Researcher: The target is a TPM domain-containing protein from Pseudomonadota.

Its sequence is: MNMNRLIKHLWSHSRKVEKCFSKEDLAAITNAIRDSEAQHSGQICFAVEGALDTLALLKDLSPRDRAIEVFTNLRVWDTEHNNGVLIYILLADHAVEIIADRGIHSNADASAWDVICHEIESKFALNEYQAGILSGIEMVSQLLQSQFPGKSSSDNEIPDTPVLMN

The starting binder is: SLSEDDREFLRALFAAGEDARERLAIFRDFSRRQGIERPPIDTDKEFEDFRVAARDLVAFSREWVARNQ

Modelled complex:
Amino acid sequence: MNMNRLIKHLWSHSRKVEKCFSKEDLAAITNAIRDSEAQHSGQICFAVEGALDTLALLKDLSPRDRAIEVFTNLRVWDTEHNNGVLIYILLADHAVEIIADRGIHSNADASAWDVICHEIESKFALNEYQAGILSGIEMVSQLLQSQFPGKSSSDNEIPDTPVLMN
Amino acid sequence: SLSEDDREFLRALFAAGEDARERLAIFRDFSRRQGIERPPIDTDKEFEDFRVAARDLVAFSREWVARNQ
Repeated sequence: MNMNRLIKHLWSHSRKVEKCFSKEDLAAITNAIRDSEAQHSGQICFAVEGALDTLALLKDLSPRDRAIEVFTNLRVWDTEHNNGVLIYILLADHAVEIIADRGIHSNADASAWDVICHEIESKFALNEYQAGILSGIEMVSQLLQSQFPGKSSSDNEIPDTPVLMN
Repeated sequence: SLSEDDREFLRALFAAGEDARERLAIFRDFSRRQGIERPPIDTDKEFEDFRVAARDLVAFSREWVARNQ
């Protein structure tokens, strides 16, 4: 049982995601996702969760496993070309996870996703939440442009607005 | 496995009973000693969210200790 992790998540339940991301920050993130989708046919979803509930913490649910649950629950897998990408943030752990669907070529790219996650996490350690996510979206967009050049033919497969989970 | 700081913290929480304000003070003291950031609680909603999270953590901790004695 990791008492310090439990306490970090307890405090994050008393902190709203909006204190880390202003309305203006969320609008900038939405615009960045939308603008990137003019350059590639992939689909970017951004979700941020303040803290895990107590049962998830008791099961020692990792940020990665939670991100997979969120990917499934948000139906990021439900795209015509299996080209959905979830950027998932767990604020209490300062954790960043990127889950890419099967249509995205990933053999040599596993290290590329890790680089992106570490860049975002380094900004989060400095409380630079908007800057970190905007950088992450740009880096993800560059990978998607190389594999799925051109604009998506379907605008509504995955919403561009951030998913806030409190 | 629990450290001695963890054990002392749990003893204080169990002795406090259901008093949410006393629990808050205990959580703040432990967090200060562990170097964990403590955001302010500024609204009734934030305090209620804390109260529920603390209740669930204490309930789990009692069960965990009972099973791992």

Modeller: The structures and binding effects are all computed predictions, presumably reasonable guesses but not measurements.

Researcher: The first candidate changes the binder with p.Leu10Ile and p.Ser31Val. Leu10 in helix 1 touches target Met3, while Ser31 in helix 2 hydrogen-bonds to target Trp11. What happens?

Modeller: Predicted binding is reduced, so the start remains the baseline. No reliable bound arrangement emerges. Valine lacks serine's hydrogen-bonding hydroxyl, which may matter, though either replacement could be responsible.

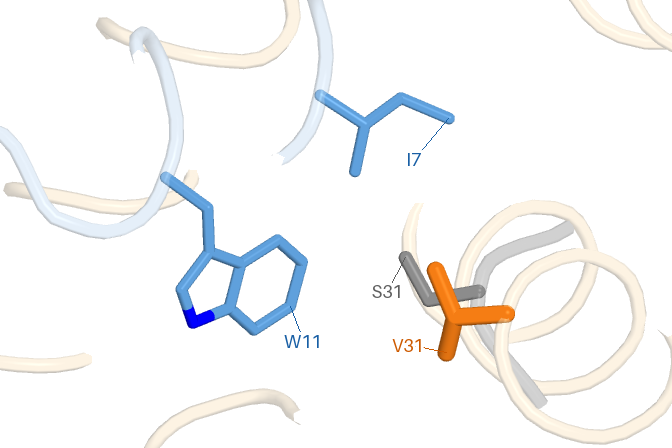
Replacement p.Ser31Val near target Ile7 and Trp11, with the old side chain gray, the new orange and target residues blue. Only one of the repeated predictions is pictured each time, with dashes for its possible hydrogen bonds; the text goes by what most predictions agree on, which may be fewer bonds.

Researcher: What about p.Ile36Ser and p.Asp42Glu in the binder's loop? Ile36 rests against target Asn4 and Ile7, and Asp42 forms a salt bridge with target Lys19.

Modeller: This is a poorer predicted binder, and its placement is uncertain. Serine may give up useful hydrophobic contact, but its effect cannot be separated from that of lengthening the acid.

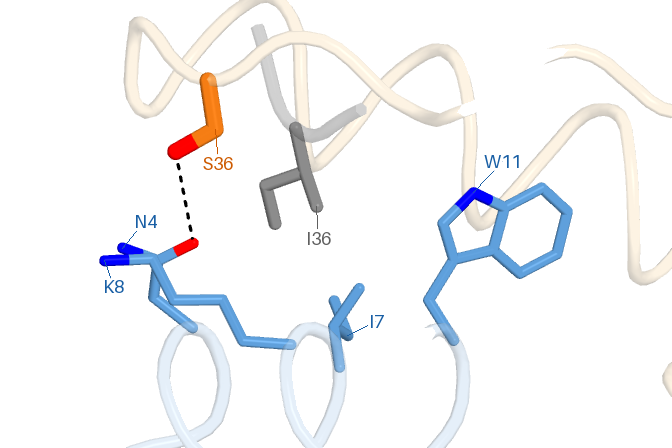
Replacement p.Ile36Ser with target Asn4, Ile7, Lys8 and Trp11.

Researcher: And p.Asp49Arg, in helix 3? The aspartate only grazes target His13.

Modeller: Predicted binding is greatly improved, making this the baseline. Arg49 hydrogen-bonds to the backbone of target His13 and touches target Ser14, while binder Phe60 gains contact with target Leu6. Arginine probably supplies the reach and hydrogen-bond donors that aspartate lacks.

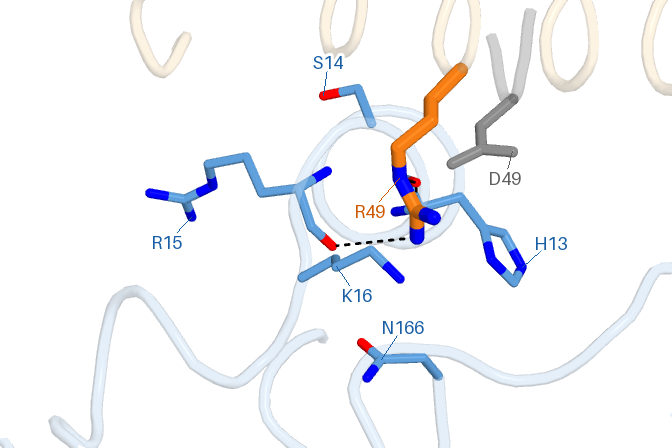
Replacement p.Asp49Arg with target His13 through Lys16.

Researcher: How do p.Leu10Val and p.Glu46Gln fare? Binder Leu10 contacts target Met3, and Glu46 in helix 3 pairs with target Lys19.

Modeller: The calculation disfavors them. Valine hardly reaches target Met3, neutral glutamine loses the salt bridge, and binder Phe60 leaves target Met1 and Leu6. Both looser packing and lost charge pairing could contribute.

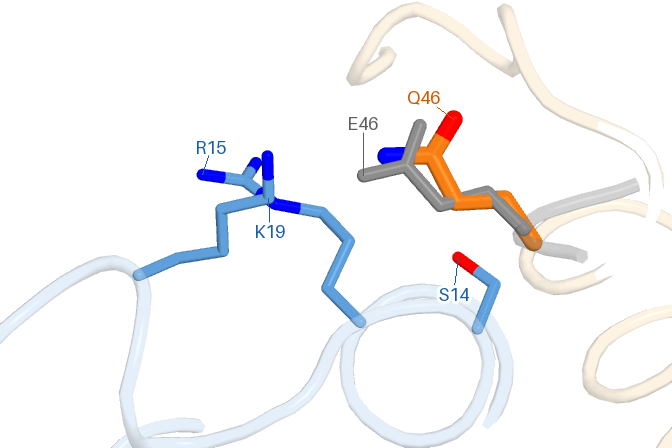
Replacement p.Glu46Gln with target Ser14, Arg15 and Lys19.

Researcher: Consider p.Arg28Asn with p.Glu37Asp. Arg28 in helix 2 lies against target Trp11, which the binder's loop residue Glu37 just brushes.

Modeller: The pair is predicted to be severely damaging, leaving no dependable picture of the complex. Asparagine may be too short to cover the tryptophan ring, although neither replacement is isolated.

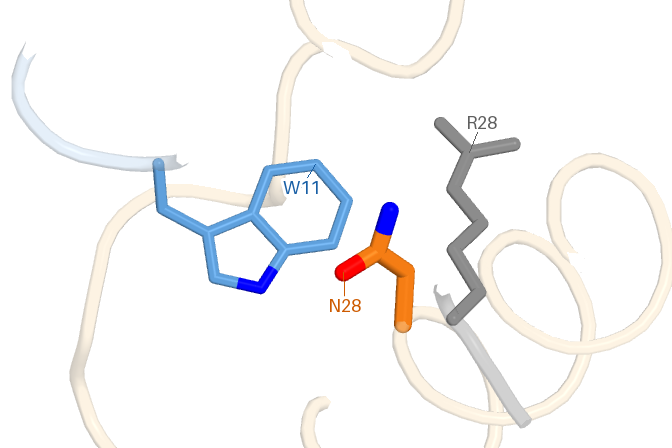
Replacement p.Arg28Asn beside target Trp11, overlaid on the earlier design's pose.

Researcher: What does p.Lys45Glu do? This helix 3 lysine has no persistent target contact.

Modeller: It gives a better predicted binder and joins the baseline. Glu45 forms a salt bridge with target Lys16, so the charge reversal plausibly turns repulsion into attraction.

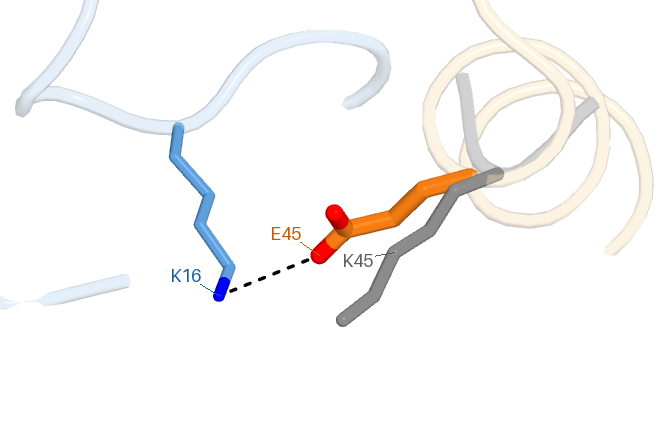
Replacement p.Lys45Glu with target Lys16.

Researcher: Next are p.Glu37Gln and p.Leu57Arg. Glu37 skims target Trp11, and Leu57 in helix 3 sits against target Leu6 and Leu10.

Modeller: Predicted binding is sharply reduced, and the binder cannot be placed with confidence. Putting a charge against two leucines is a likely cost, though the loop replacement may contribute.

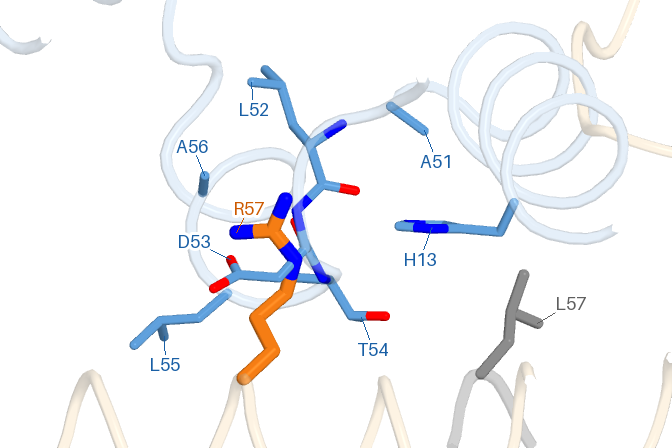
Replacement p.Leu57Arg overlaid on the earlier design's pose, with target His13 and Ala51 through Ala56.

Researcher: What about p.Arg49Gln? Arg49 currently bonds to the target's His13 backbone and touches its Ser14 and Lys16.

Modeller: That is strongly disfavored by the calculation. Glutamine touches target His13 and hydrogen-bonds to target Ser14, but the backbone bond disappears, as does binder Ser31's packing against target Trp11. With aspartate also inferior, polarity alone seems insufficient here.

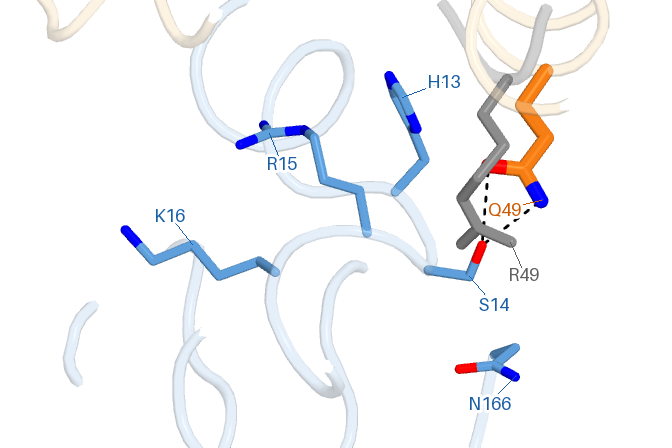
Replacement p.Arg49Gln with target His13 through Lys16.

Researcher: And p.Glu45Arg, where the glutamate pairs with target Lys16?

Modeller: Predicted binding is reduced, so Glu45 stays. Arginine, like the original lysine, finds no lasting partner, supporting a preference for negative charge at this position.

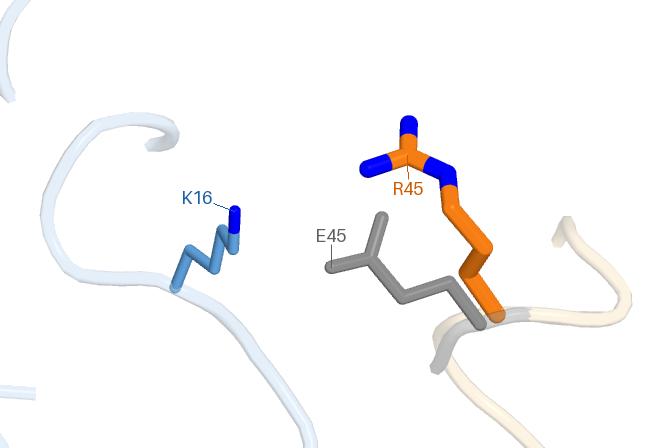
Replacement p.Glu45Arg with target Lys16.

Researcher: Take p.Phe30Tyr with p.Ser61Leu. Phe30 in helix 2 contacts target Met3 and Ile7, while Ser61 in helix 3 has no regular target partner.

Modeller: Together they are predicted to be advantageous, and both carry forward. Tyr30 keeps the ring's contacts and Leu61 reaches target Met1 and Met3, although binder Asp6 and Gln34 lose their respective contacts with target Met3 and Asn4. Added hydrophobic coverage may help, but neither replacement earns separate credit.

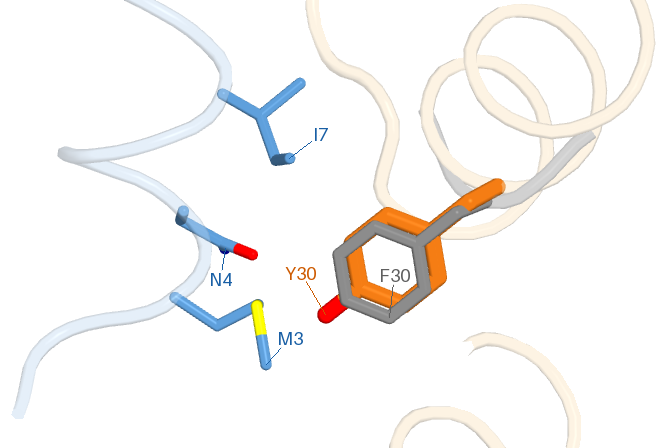
Replacement p.Phe30Tyr with target Met3, Asn4 and Ile7.

Researcher: In helix 1, how do p.Asp5Ala and p.Phe9Leu compare? Asp5 makes no sustained target contact, and Phe9 touches target Met3 and Ile7.

Modeller: Predicted binding is essentially unchanged, and the baseline stands. Ala5 stays off the interface and Leu9 retains only target Met3, which binder Asp6 touches again. The aromatic ring appears dispensable in this pairing.

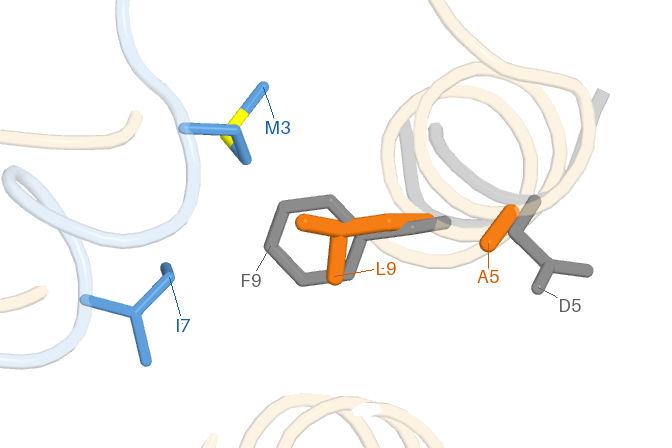
Replacements p.Phe9Leu and p.Asp5Ala with target Met3 and Ile7.

Researcher: What of p.Ile41Asp and p.Trp64Met? Ile41 in the loop lightly touches target Trp11 and Ser14, and Trp64 in helix 3 rests on target Met1.

Modeller: This is a much poorer predicted binder. Yet Asp41 gains a salt bridge with target Lys19, and Met64 still touches target Met1, so the contacts do not explain the drop.

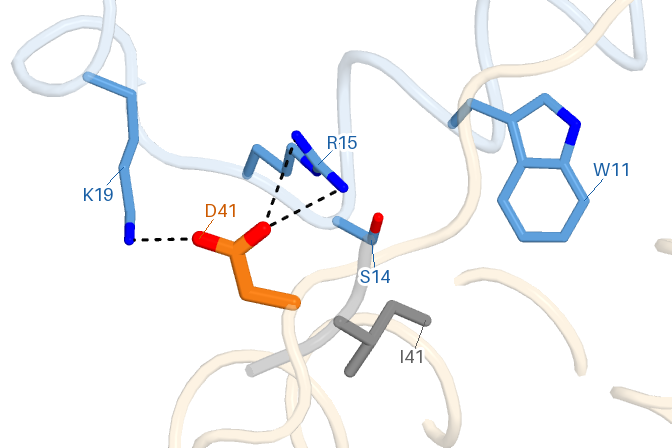
Replacement p.Ile41Asp with target Trp11, Ser14, Arg15 and Lys19.

Researcher: Then come p.Arg38Ala and p.Phe60Gly. Loop residue Arg38 has no stable target contact in the baseline, while Phe60 in helix 3 touches target Met1, Leu6, Thr54 and Leu58.

Modeller: The calculation favors this candidate, which becomes the baseline. Ala38 nestles against target Trp11, while Gly60 only grazes target Thr54 and Leu58. Binder Asp6, Gln34 and Trp64 gain contacts with target Met3, Asn4 and Leu58, respectively, though binder Ser31 loses some packing. Less bulk may let the surfaces settle differently, but the individual contributions are unknown.

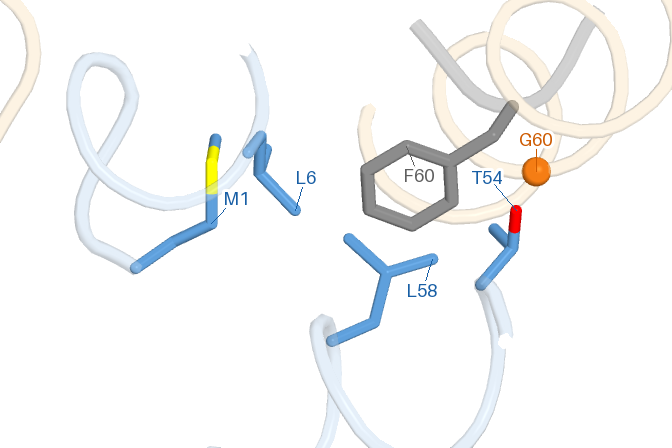
Replacement p.Phe60Gly with target Met1, Leu6, Thr54 and Leu58.

Researcher: How about p.Arg28Lys, at the arginine lying against target Trp11?

Modeller: It is predicted to be tolerated, without displacing the baseline. Lysine keeps that contact, and binder Ser31 regains packing against the same ring. Either long side chain can probably cover the tryptophan.

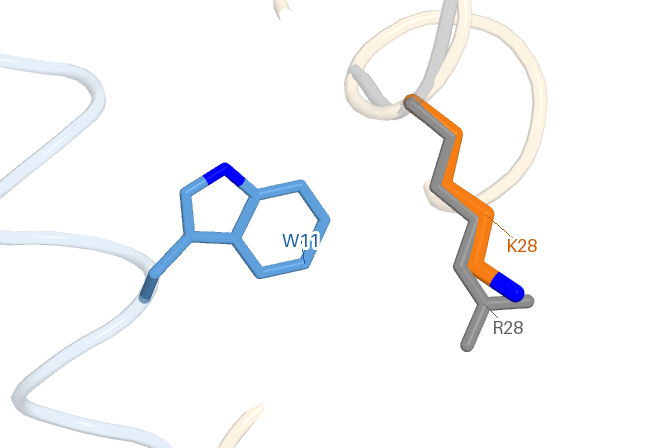
Replacement p.Arg28Lys with target Trp11.

Researcher: And p.Tyr30Arg? Tyr30 now touches target Met3 and Ile7 and hydrogen-bonds to target Asn4.

Modeller: Predicted binding is about the same, so Tyr30 stays. Arginine reproduces those interactions, and binder Gln34 adds a hydrogen bond to target Asn4. A hydrocarbon stem with a polar tip apparently substitutes for tyrosine.

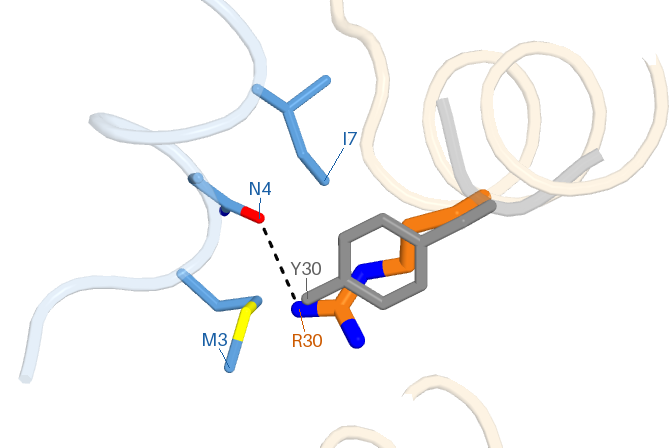
Replacement p.Tyr30Arg with target Met3, Asn4 and Ile7.

Researcher: What follows from p.Asp6Glu with p.Glu46Leu? Asp6 in helix 1 touches target Met3, and Glu46 pairs with target Lys19.

Modeller: They are predicted to be highly damaging, with no trustworthy bound arrangement. Leucine cannot form the salt bridge, a plausible cause, though the longer acid at position 6 could also matter.

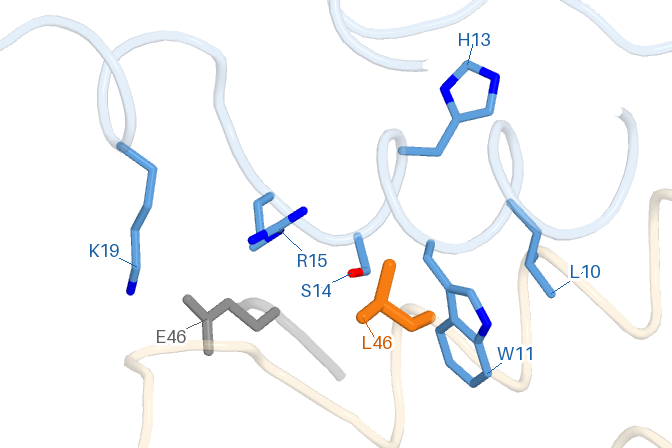
Replacement p.Glu46Leu overlaid on the earlier design's pose, with target residues including Ser14, Arg15 and Lys19.

Researcher: What about p.Glu46Asp alone, at that same partner of target Lys19?

Modeller: Predicted binding is effectively unchanged, and Glu46 is retained. Aspartate preserves the salt bridge. Charge may matter more than length, consistent with the poorer glutamine and leucine candidates, although each carries another replacement.

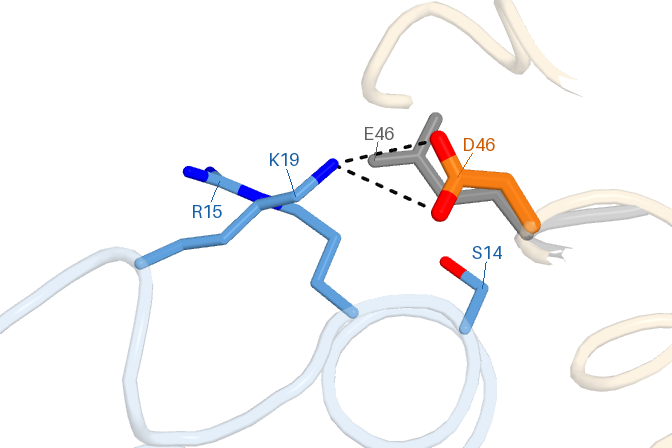
Replacement p.Glu46Asp with target Ser14, Arg15 and Lys19.

Researcher: And p.Asp6Val, where the aspartate contacts target Met3?

Modeller: It is predicted to be tolerated, leaving the baseline in place. Val6 and binder Leu61 both touch target Met3, and binder Gln34 hydrogen-bonds to target Asn4. The charge at position 6 seems unnecessary.

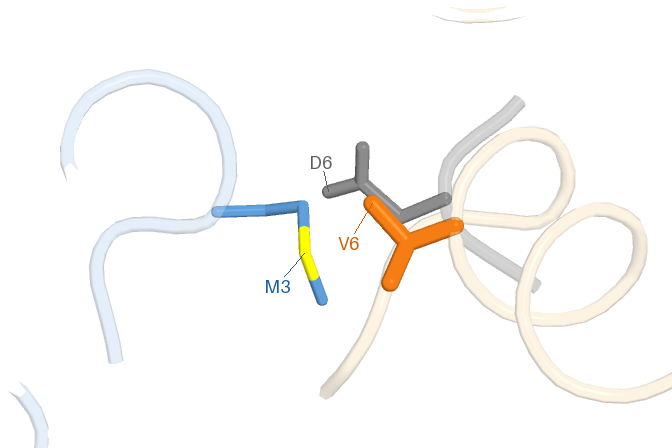
Replacement p.Asp6Val with target Met3.

Researcher: Which candidate is best overall?

Modeller: The one combining p.Phe30Tyr, p.Arg38Ala, p.Lys45Glu, p.Asp49Arg, p.Phe60Gly and p.Ser61Leu. It is a far better predicted binder than the start, with a confidently modelled interface.

Its sequence is: SLSEDDREFLRALFAAGEDARERLAIFRDYSRRQGIEAPPIDTDEEFERFRVAARDLVAGLREWVARNQ

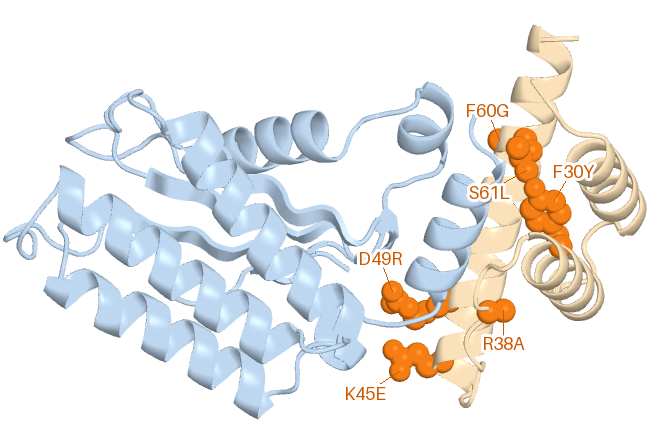
The final complex, with the target pale blue, the binder pale orange and side chains differing from the start as orange spheres.

Researcher: What does this target want from a binder?

Modeller: The predictions favor hydrophobic coverage of target Met3, Leu6, Ile7, Leu10 and Trp11. Binder Phe9, Leu10, Leu24, Phe27, Ile36, Pro39, Phe50 and Leu57 provide much of it, though several are never varied. Binder Ser31 adds a hydrogen bond to target Trp11. Nearby, position 28 accepts arginine or lysine, and position 30 tyrosine or arginine. Small residues at binder positions 38 and 60 are favored as a pair.

Along the target's basic stretch, the clearest preference is for binder Arg49, bonding to the backbone of target His13 and Arg15. Beside it, the predictions favor glutamate at 45 facing target Lys16 and either acid at 46 facing target Lys19.

They disfavor a positive charge at binder position 45 and aspartate or glutamine at 49. Less certainly, because the evidence comes from paired replacements, they argue against neutralizing 46, putting a charge at 41 or 57, shortening 10, 28 or 36, or removing the hydroxyl at 31.